# Substitution by substitution: a minibinder for octanoyltransferase

Target octanoyltransferase: MSTLCKLAIVDWGNTSYAEAFNRQIQLVEQRLAGVVPDTLVFTEHNPVYTIGKRKDAAQNLLLNNEQLAKQGIEVFQTNRGGDITYHGPGQCVGYPIIDLNSKRDLHRYLRDLEEVIIRTLKRFGLNATRREGKTGIWIEDRKIAAIGVAVKRWVTYHGFALNVNNDLTPFSGIIPCGIPITEGKVTSLKQETSQAHDMEAVKTLLESEFAKTFVD

Starting minibinder: MIRRKDLRLGFDLRDPKTGEEVYIELDPGEPVEDALEEVRSVVPPAYAERADRAVREFFALADALER

A model of the two together, with the target as the first chain:
């Protein structure tokens, strides 16, 4: 069992994306100042499409302002890597704020995040994989988790979103980067196992696999 | 007047083979050597010299704006 002095686990509950973004920036600055340990944040968001830094990412939003208002989905331009994605209730969002200065290897960090999610899904009997040329974690051709990160002075922020119990319909309002995966090309733990899952149990397994990978 | 702290530069990188997506935010107050290492960690080797030049030019501008 990892100690809290090496890794803090924090659950923000439900947050707006804007609030969570600001809190991540504050954690990055605190980590850079050496006043907090490496931290794994869990949260769920109010419905939001987030648009990353990739050029033309906003063109992949298929809904107009009236449709967005009717569905209660916010739009937020953010600075993570990648294209457009969706967050909403029942999706487990993880934000690792990790100081990589002791081992400066961003590719290893990304591979390790992917491995945490793959190992967690294995605990539910699912064989998830990476796909060449495509971000995220997949079961066959169905995307179950998104990964997009940012780094400042070797401290990470943003992270991953795992579809657990969330409504997948909002994904039809966007064209994710690469080959279109809309309309049945996303999935969730609930869909793959034909049952809803306790979010606390999922976070406990994610925390366990994360600690095994990043703390020892 | 634009100051050192007003400068913004980042690298939005996607590895076409792996699909990895990373945004590297450069802090004009960090050592240029640390910024070079951070960017080189994700930039394909074929583009390393171009990336180095971009980073060095950013810090040269930051130094020129130090007031």
């Amino acid at each position: 069992m990892s100690t809290l002095c090496k890794l803090a686990i924090v659950d923000w509950g439900n947050t707006s994306y804007a609030e969570a973004f600001n809190r991540q920036i504050q954690l990055v600055e605190q980590r850079l100042a050496g006043v907090v340990p490496d931290t794994l944040v869990f949260t769920e968001h109010n419905p939001v499409y987030t648009i990353g830094k990739r050029k033309d990412a906003a063109q992949n939003l298929l809904l107009n302002n009236e449709q967005l208002a009717k569905q209660g989905i916010e739009v937020f331009q953010t600075n993570r890597g990648g294209d457009i994605t969706y967050h909403g209730p029942g999706q487990c969002v993880g934000y690792p704020i990790i100081d990589l200065n002791s081992k400066r290897d961003l590719h290893r960090y990304l591979r390790d995040l992917e491995e945490v999610i793959i190992r967690t899904l294995k605990r539910f009997g699912l064989n998830a994989t990476r796909r060449e040329g495509k971000t995220g974690i997949w079961i066959e051709d169905r995307k179950i988790a998104a990964i997009g990160v940012a780094v400042k002075r070797w401290v990470t922020y943003h992270g991953f979103a795992l579809n657990v119990n969330n409504d997948l319909t909002p994904f039809s309002g966007i064209i994710p980067c690469g080959i279109p995966i809309t309309e049945g090309k996303v999935t969730s733990l609930k869909q793959e196992t034909s049952q809803a899952h306790d979010m606390e149990a999922v976070k406990t397994l994610l925390e366990s696999e994360f600690a095994k990978t990043f703390v020892d | 007047m634009i100051r050192r702290k007003d400068l913004r530069l980042g690298f939005d990188l996607r590895d076409p083979k792996t699909g990895e997506e990373v945004y590297i935010e450069l802090d004009p107050g960090e050592p240029v050597e640390d910024a070079l290492e951070e960017v080189r960690s994700v930039v394909p080797p074929a583009y390393a010299e171009r990336a180095d030049r971009a980073v060095r030019e950013f810090f040269a501008l930051a130094d020129a704006l130090e007031r």

Every structure and binding effect described here was predicted by computer, not measured.

## 1. E20A/V42A

E20A/V42A was predicted to be beneficial, and this mutant became the parent sequence. On binder strand 2, A20 kept contact with target L110 but gave up glutamate's bonds to H107 and R111. In helix 1, A42 only grazed target L106, where valine had packed. These losses did not explain the gain.

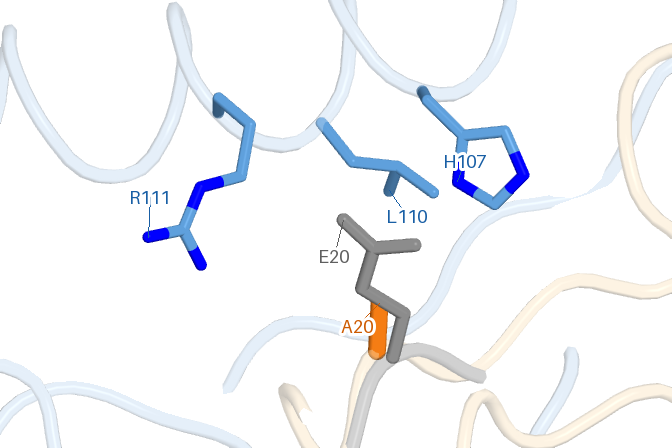
E20A beside target H107, L110 and R111, with the old side chain gray, the new one orange and target residues blue. Throughout, dashed lines are the polar contacts of just the one model drawn; some don't hold up in repeat predictions, and the text doesn't count them.

## 2. D12H/E30Q/A54E

The prediction for D12H/E30Q/A54E was neutral, so the parent sequence stayed. On strand 1, H12 moved its hydrogen bond from the backbone of target R54 to that of G82. Loop residue Q30 still lay against target R153, and E54, in binder helix 2, made no lasting contact.

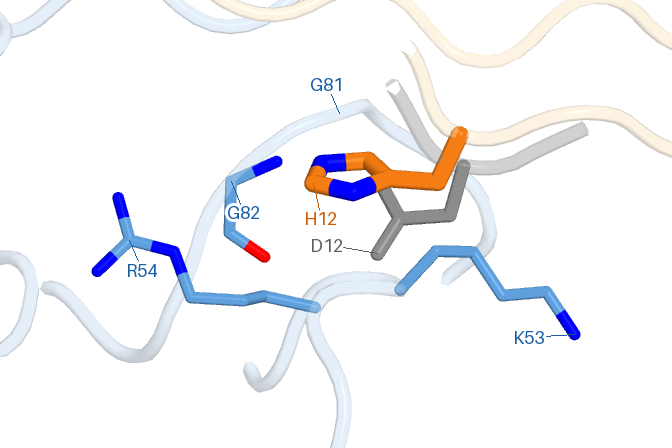
D12H with target K53, R54, G81 and G82.

## 3. V22A/I24T/E30Y

V22A/I24T/E30Y was predicted to be strongly deleterious. On strand 2, A22 still touched target V149, while T24 traded packing against target L106 for a hydrogen bond to the V151 backbone. Binder Y30 stayed against target R153. Reduced hydrophobic bulk on the strand may have been the cost.

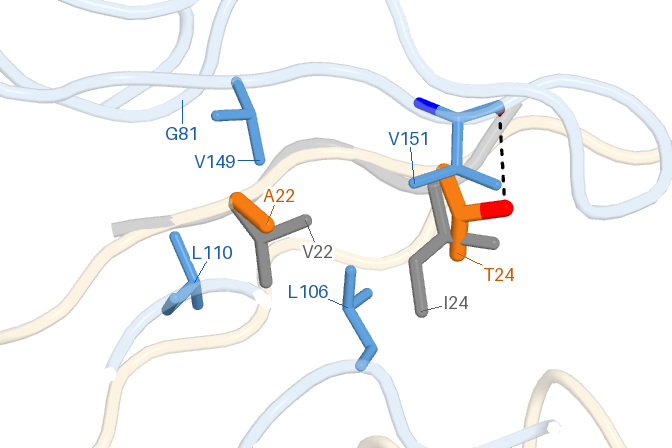
V22A and I24T near target L106, L110, V149 and V151.

## 4. P16S/E21Y

P16S/E21Y had a deleterious predicted effect. On strand 2, Y21 kept glutamate's contacts and also reached target C177. However, S16 lost proline's faint touch on target G133, and binder K17 lost its backbone bond there. Removing proline may have loosened this loop.

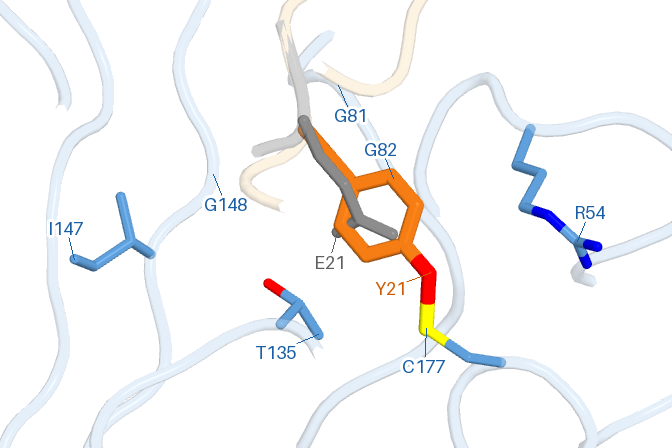
E21Y among target G81, G82, T135 and C177.

## 5. D34P/E38D

In helix 1, D34P/E38D was predicted to be highly deleterious. P34 lost the salt bridge to target R104, and the shorter D38 contacted target W154 but no longer V151 or R153. Proline, which lacks a backbone NH, might also have disturbed the helix.

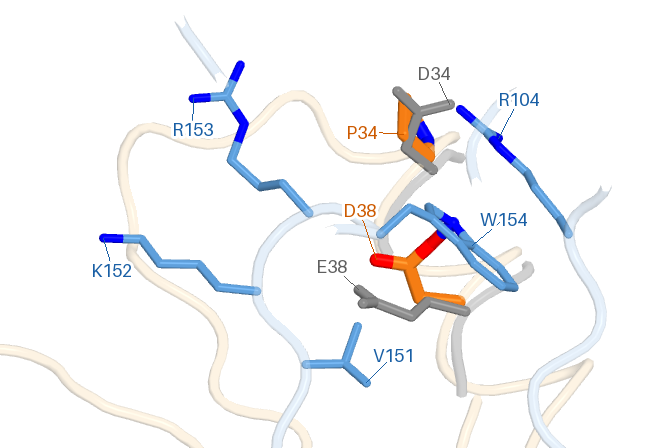
D34P and E38D with target R104, V151, R153 and W154.

## 6. E21D/E30N/E37A

A deleterious effect was predicted for E21D/E30N/E37A. D21 gained a salt bridge to target R54, and N30 a hydrogen bond to target R153. In helix 1, though, A37 lost the salt bridge to target R104 and most contact with W154, perhaps outweighing those gains.

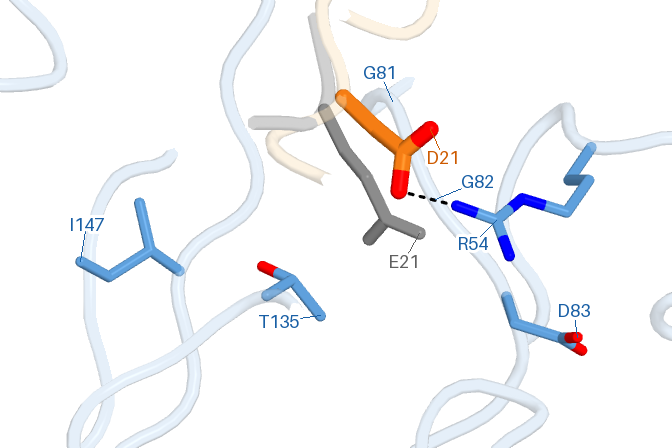
E21D beside target R54, G81 and G82.

## 7. E25Y/D34Y

E25Y/D34Y came out strongly deleterious in the prediction. On strand 2, Y25 kept its backbone pairing with target V151 but lost a hydrogen bond to Y157. Y34 rested against target R153 and W154, giving up the salt bridge to R104. Aromatic packing may have been a poor replacement for that charge pair.

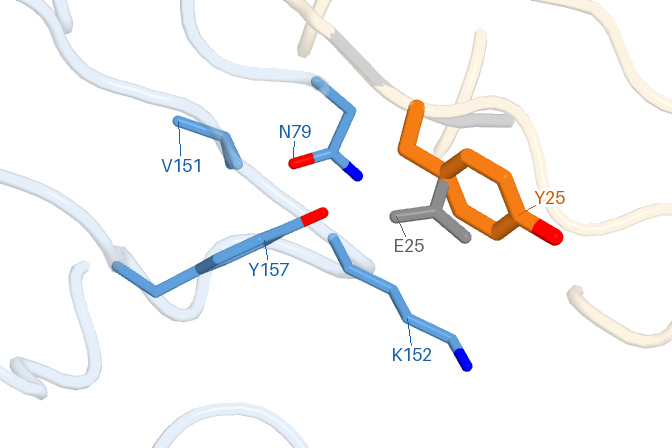
E25Y near target V151, K152 and Y157.

## 8. E30M/A42G

E30M/A42G was predicted to be neutral and was not kept. M30 lay against target R153 as glutamate had, and G42, like alanine, only brushed target L106 and H107. Position 30 apparently did not need a negative charge.

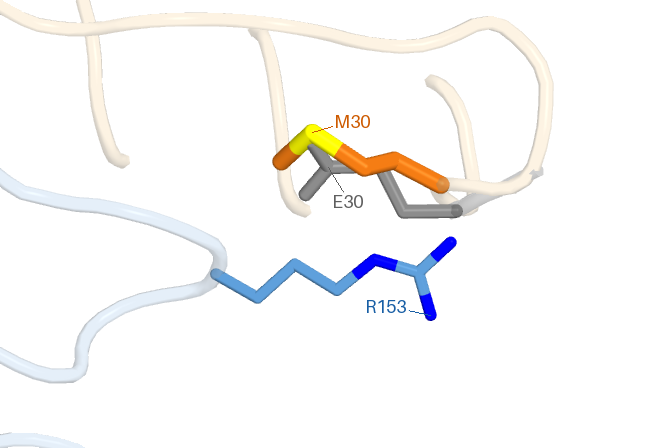
E30M next to target R153.

## 9. D12H/L13F/V43A

Predicted to be beneficial, D12H/L13F/V43A became the parent sequence. H12 kept aspartate's contact with target K53, added packing against R54 and G81, and bonded to the G82 backbone. Binder positions 13 (strand 1) and 43 (a loop) had no stable target contact before or after. Since D12H also appeared in a neutral mutant, its contacts alone did not explain the gain.

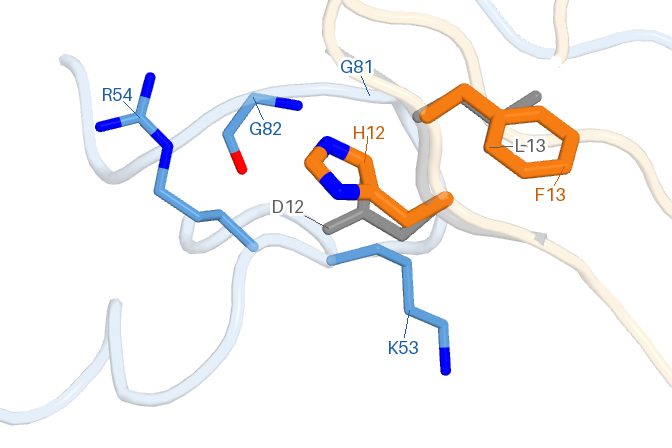
D12H and L13F with target K53, R54, G81 and G82.

## 10. E30F/S41N

E30F/S41N was predicted to be beneficial and joined the parent sequence. F30 remained against target R153, and aromatic rings generally pair well with arginine. In helix 1, N41 kept serine's hydrogen bond to the target L106 backbone, shifted its packing from L106 to D105, and added a bond from its own backbone to target H107. Either substitution could have been responsible.

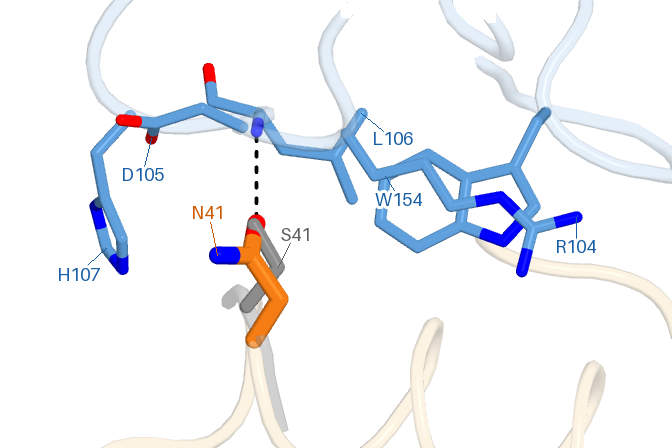
S41N among target D105, L106, H107 and W154.

## 11. A20D/A54E

For A20D/A54E, the prediction was deleterious. D20 restored a salt bridge to target R111 but sat near the negative E114, while binder D34 lost its bridge to target R104. Binder E54 again made no lasting contact. Together with the first mutant, this suggested that position 20 was a poor place for an acid.

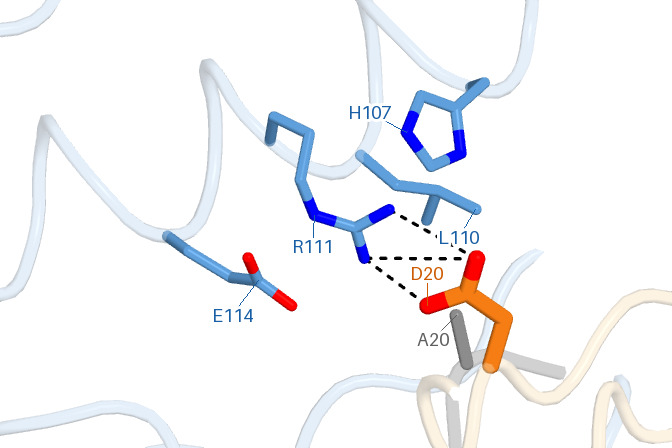
A20D near target L110, R111 and E114.

## 12. G19N/E21H/Y23H

On strand 2, G19N/E21H/Y23H was predicted to be deleterious. N19 packed more closely than glycine against target G133, K134 and T135. But H21 lost the salt bridge that E21 now made to target R54, and H23 no longer reached target K53 or R80. Histidine may have offered too little charge at one position and too little reach at the other.

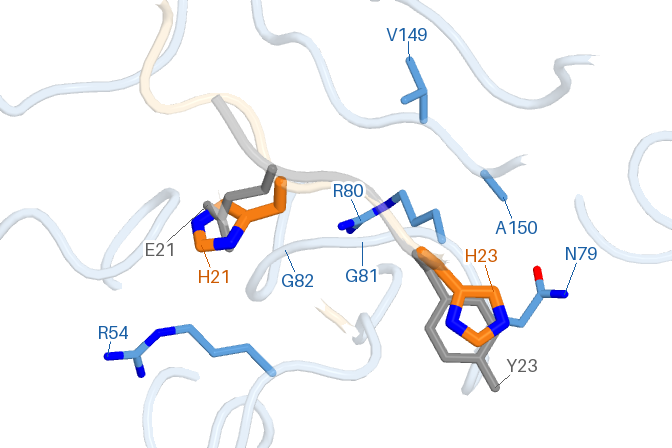
E21H and Y23H with target R54, N79, R80 and A150.

## 13. H12Y/D27S

H12Y/D27S had a strongly deleterious predicted effect. Y12 kept histidine's packing but hydrogen-bonded to target R54 instead of the G82 backbone. In the loop after strand 2, the uncharged S27 lost the salt bridge to target R153. Either lost bond could have mattered.

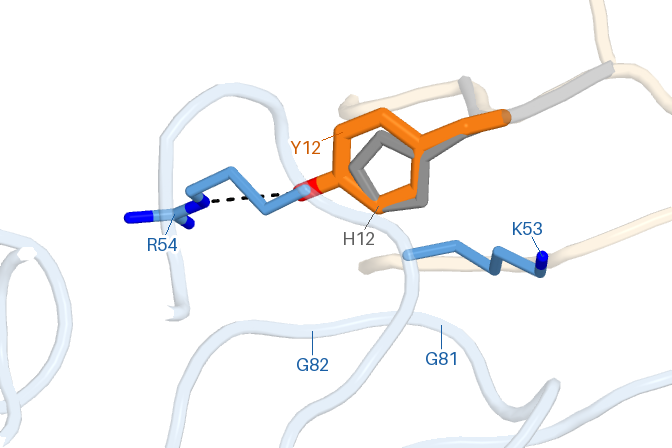
H12Y beside target K53, R54, G81 and G82.

## 14. Y23D/D27Q/D34L

Y23D/D27Q/D34L was predicted to be severely deleterious. D23 preserved the strand's backbone pairing but lost tyrosine's packing against target K53 and N79. Binder Q27 and L34 gave up salt bridges to target R153 and R104, respectively. Backbone pairing seemed unable to compensate for these side-chain losses.

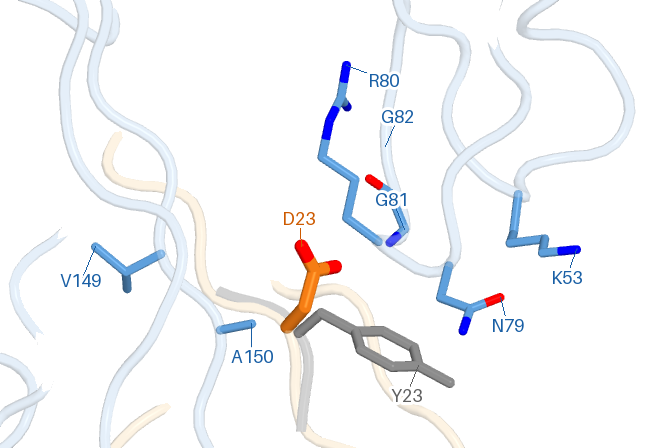
Y23D among target K53, N79, R80 and A150.

## 15. G19Y/E25L/E38V

With a neutral prediction, G19Y/E25L/E38V left the parent sequence unchanged. Y19 added packing and hydrogen bonds along the target loop from E132 to T135, while binder K17 lost its bond to that loop. L25 kept the backbone pairing with target V151, and V38 touched target W154 without glutamate's hydrogen bond. Gains and losses may have cancelled.

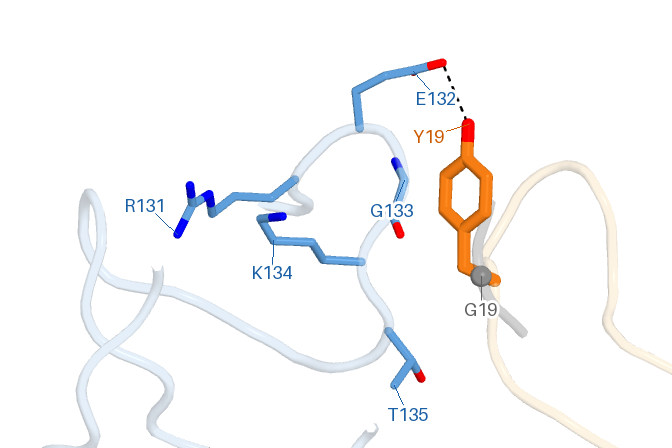
G19Y along target E132, G133, K134 and T135.

## 16. H12D/T18Y/N41E

The predicted effect of H12D/T18Y/N41E was deleterious. D12 lost histidine's contacts with target G81 and G82, while loop residue Y18 newly reached target R130, E132 and K134. E41 kept asparagine's hydrogen bonds but placed a negative charge beside target D105, a plausible source of repulsion.

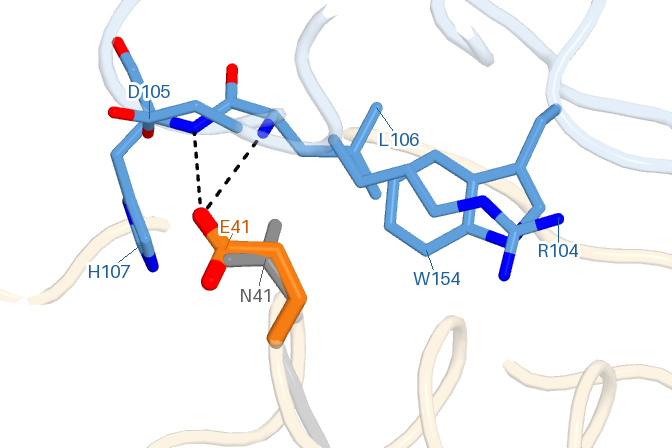
N41E near target D105, L106, H107 and W154.

## 17. K17D/V22E

K17D/V22E was predicted to be deleterious. D17 retained the loop's backbone bond to target G133, but E22 only skimmed target V149, where valine had packed. A carboxylate probably suited this hydrophobic patch poorly.

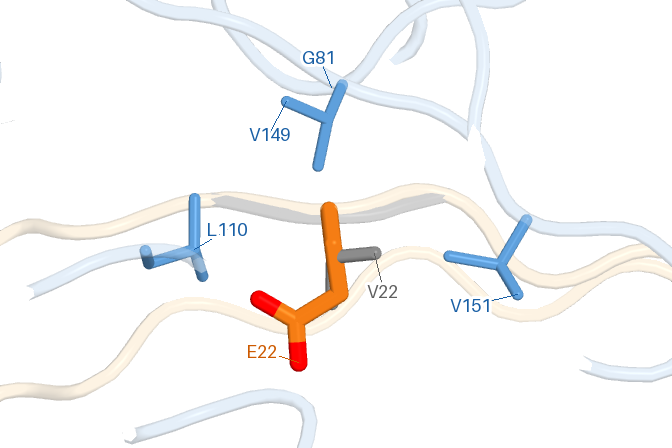
V22E with target G81, L110, V149 and V151.

## 18. H12Y/E37Q

H12Y/E37Q gave a deleterious prediction. Y12 again lost the hydrogen bond to the target G82 backbone. Q37 stayed against target W154 but replaced the salt bridge to R104 with a hydrogen bond. Both substitutions may have weakened polar contacts.

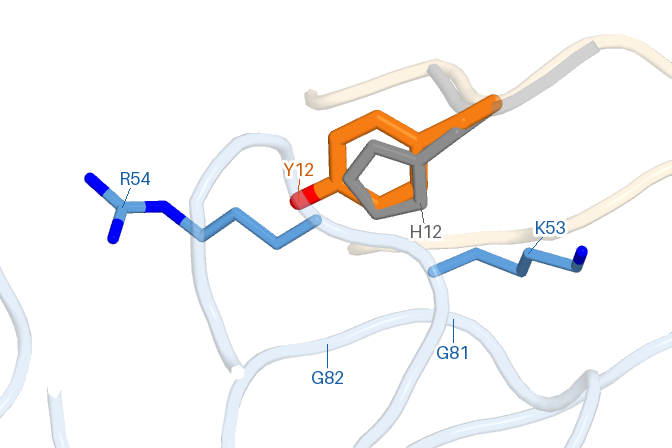
H12Y among target K53, R54, G81 and G82.

## What this target wants from a binder

The best design was mutant 10, which carried D12H/L13F/E20A/E30F/S41N/V42A/V43A. Together, these substitutions were predicted to be strongly beneficial relative to the start, and the interface was modelled with confidence.

Final sequence: MIRRKDLRLGFHFRDPKTGAEVYIELDPGFPVEDALEEVRNAAPPAYAERADRAVREFFALADALER

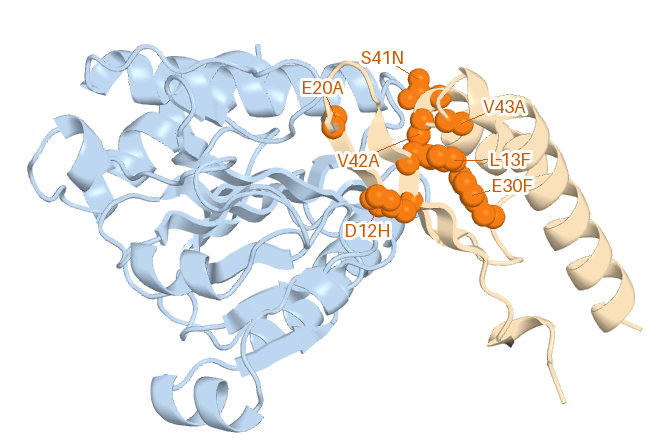
The final complex, with the target pale blue, the binder pale orange and side chains that differ from the start as orange spheres.

Every mutant combined substitutions, so preferences at single positions remain inferences. The predictions favored a binder strand paired through its backbone with target V149 and V151. That strand did best with hydrophobic V22 and I24, a large aromatic Y23 against target K53, N79 and R80, a small A20 by target L110, and E21 near target R54.

Around the strand, they favored acids facing arginines: binder D27 with target R153, and binder D34 and E37 with target R104. Binder H12 and N41 supplied hydrogen bonds to the target backbone, while binder position 30 tolerated varied side chains.

The predictions argued against removing those salt bridges, shrinking or charging the strand's hydrophobic core at positions 22 to 24, putting tyrosine at binder position 12, or placing acids at binder positions 20 and 41, near target E114 and D105.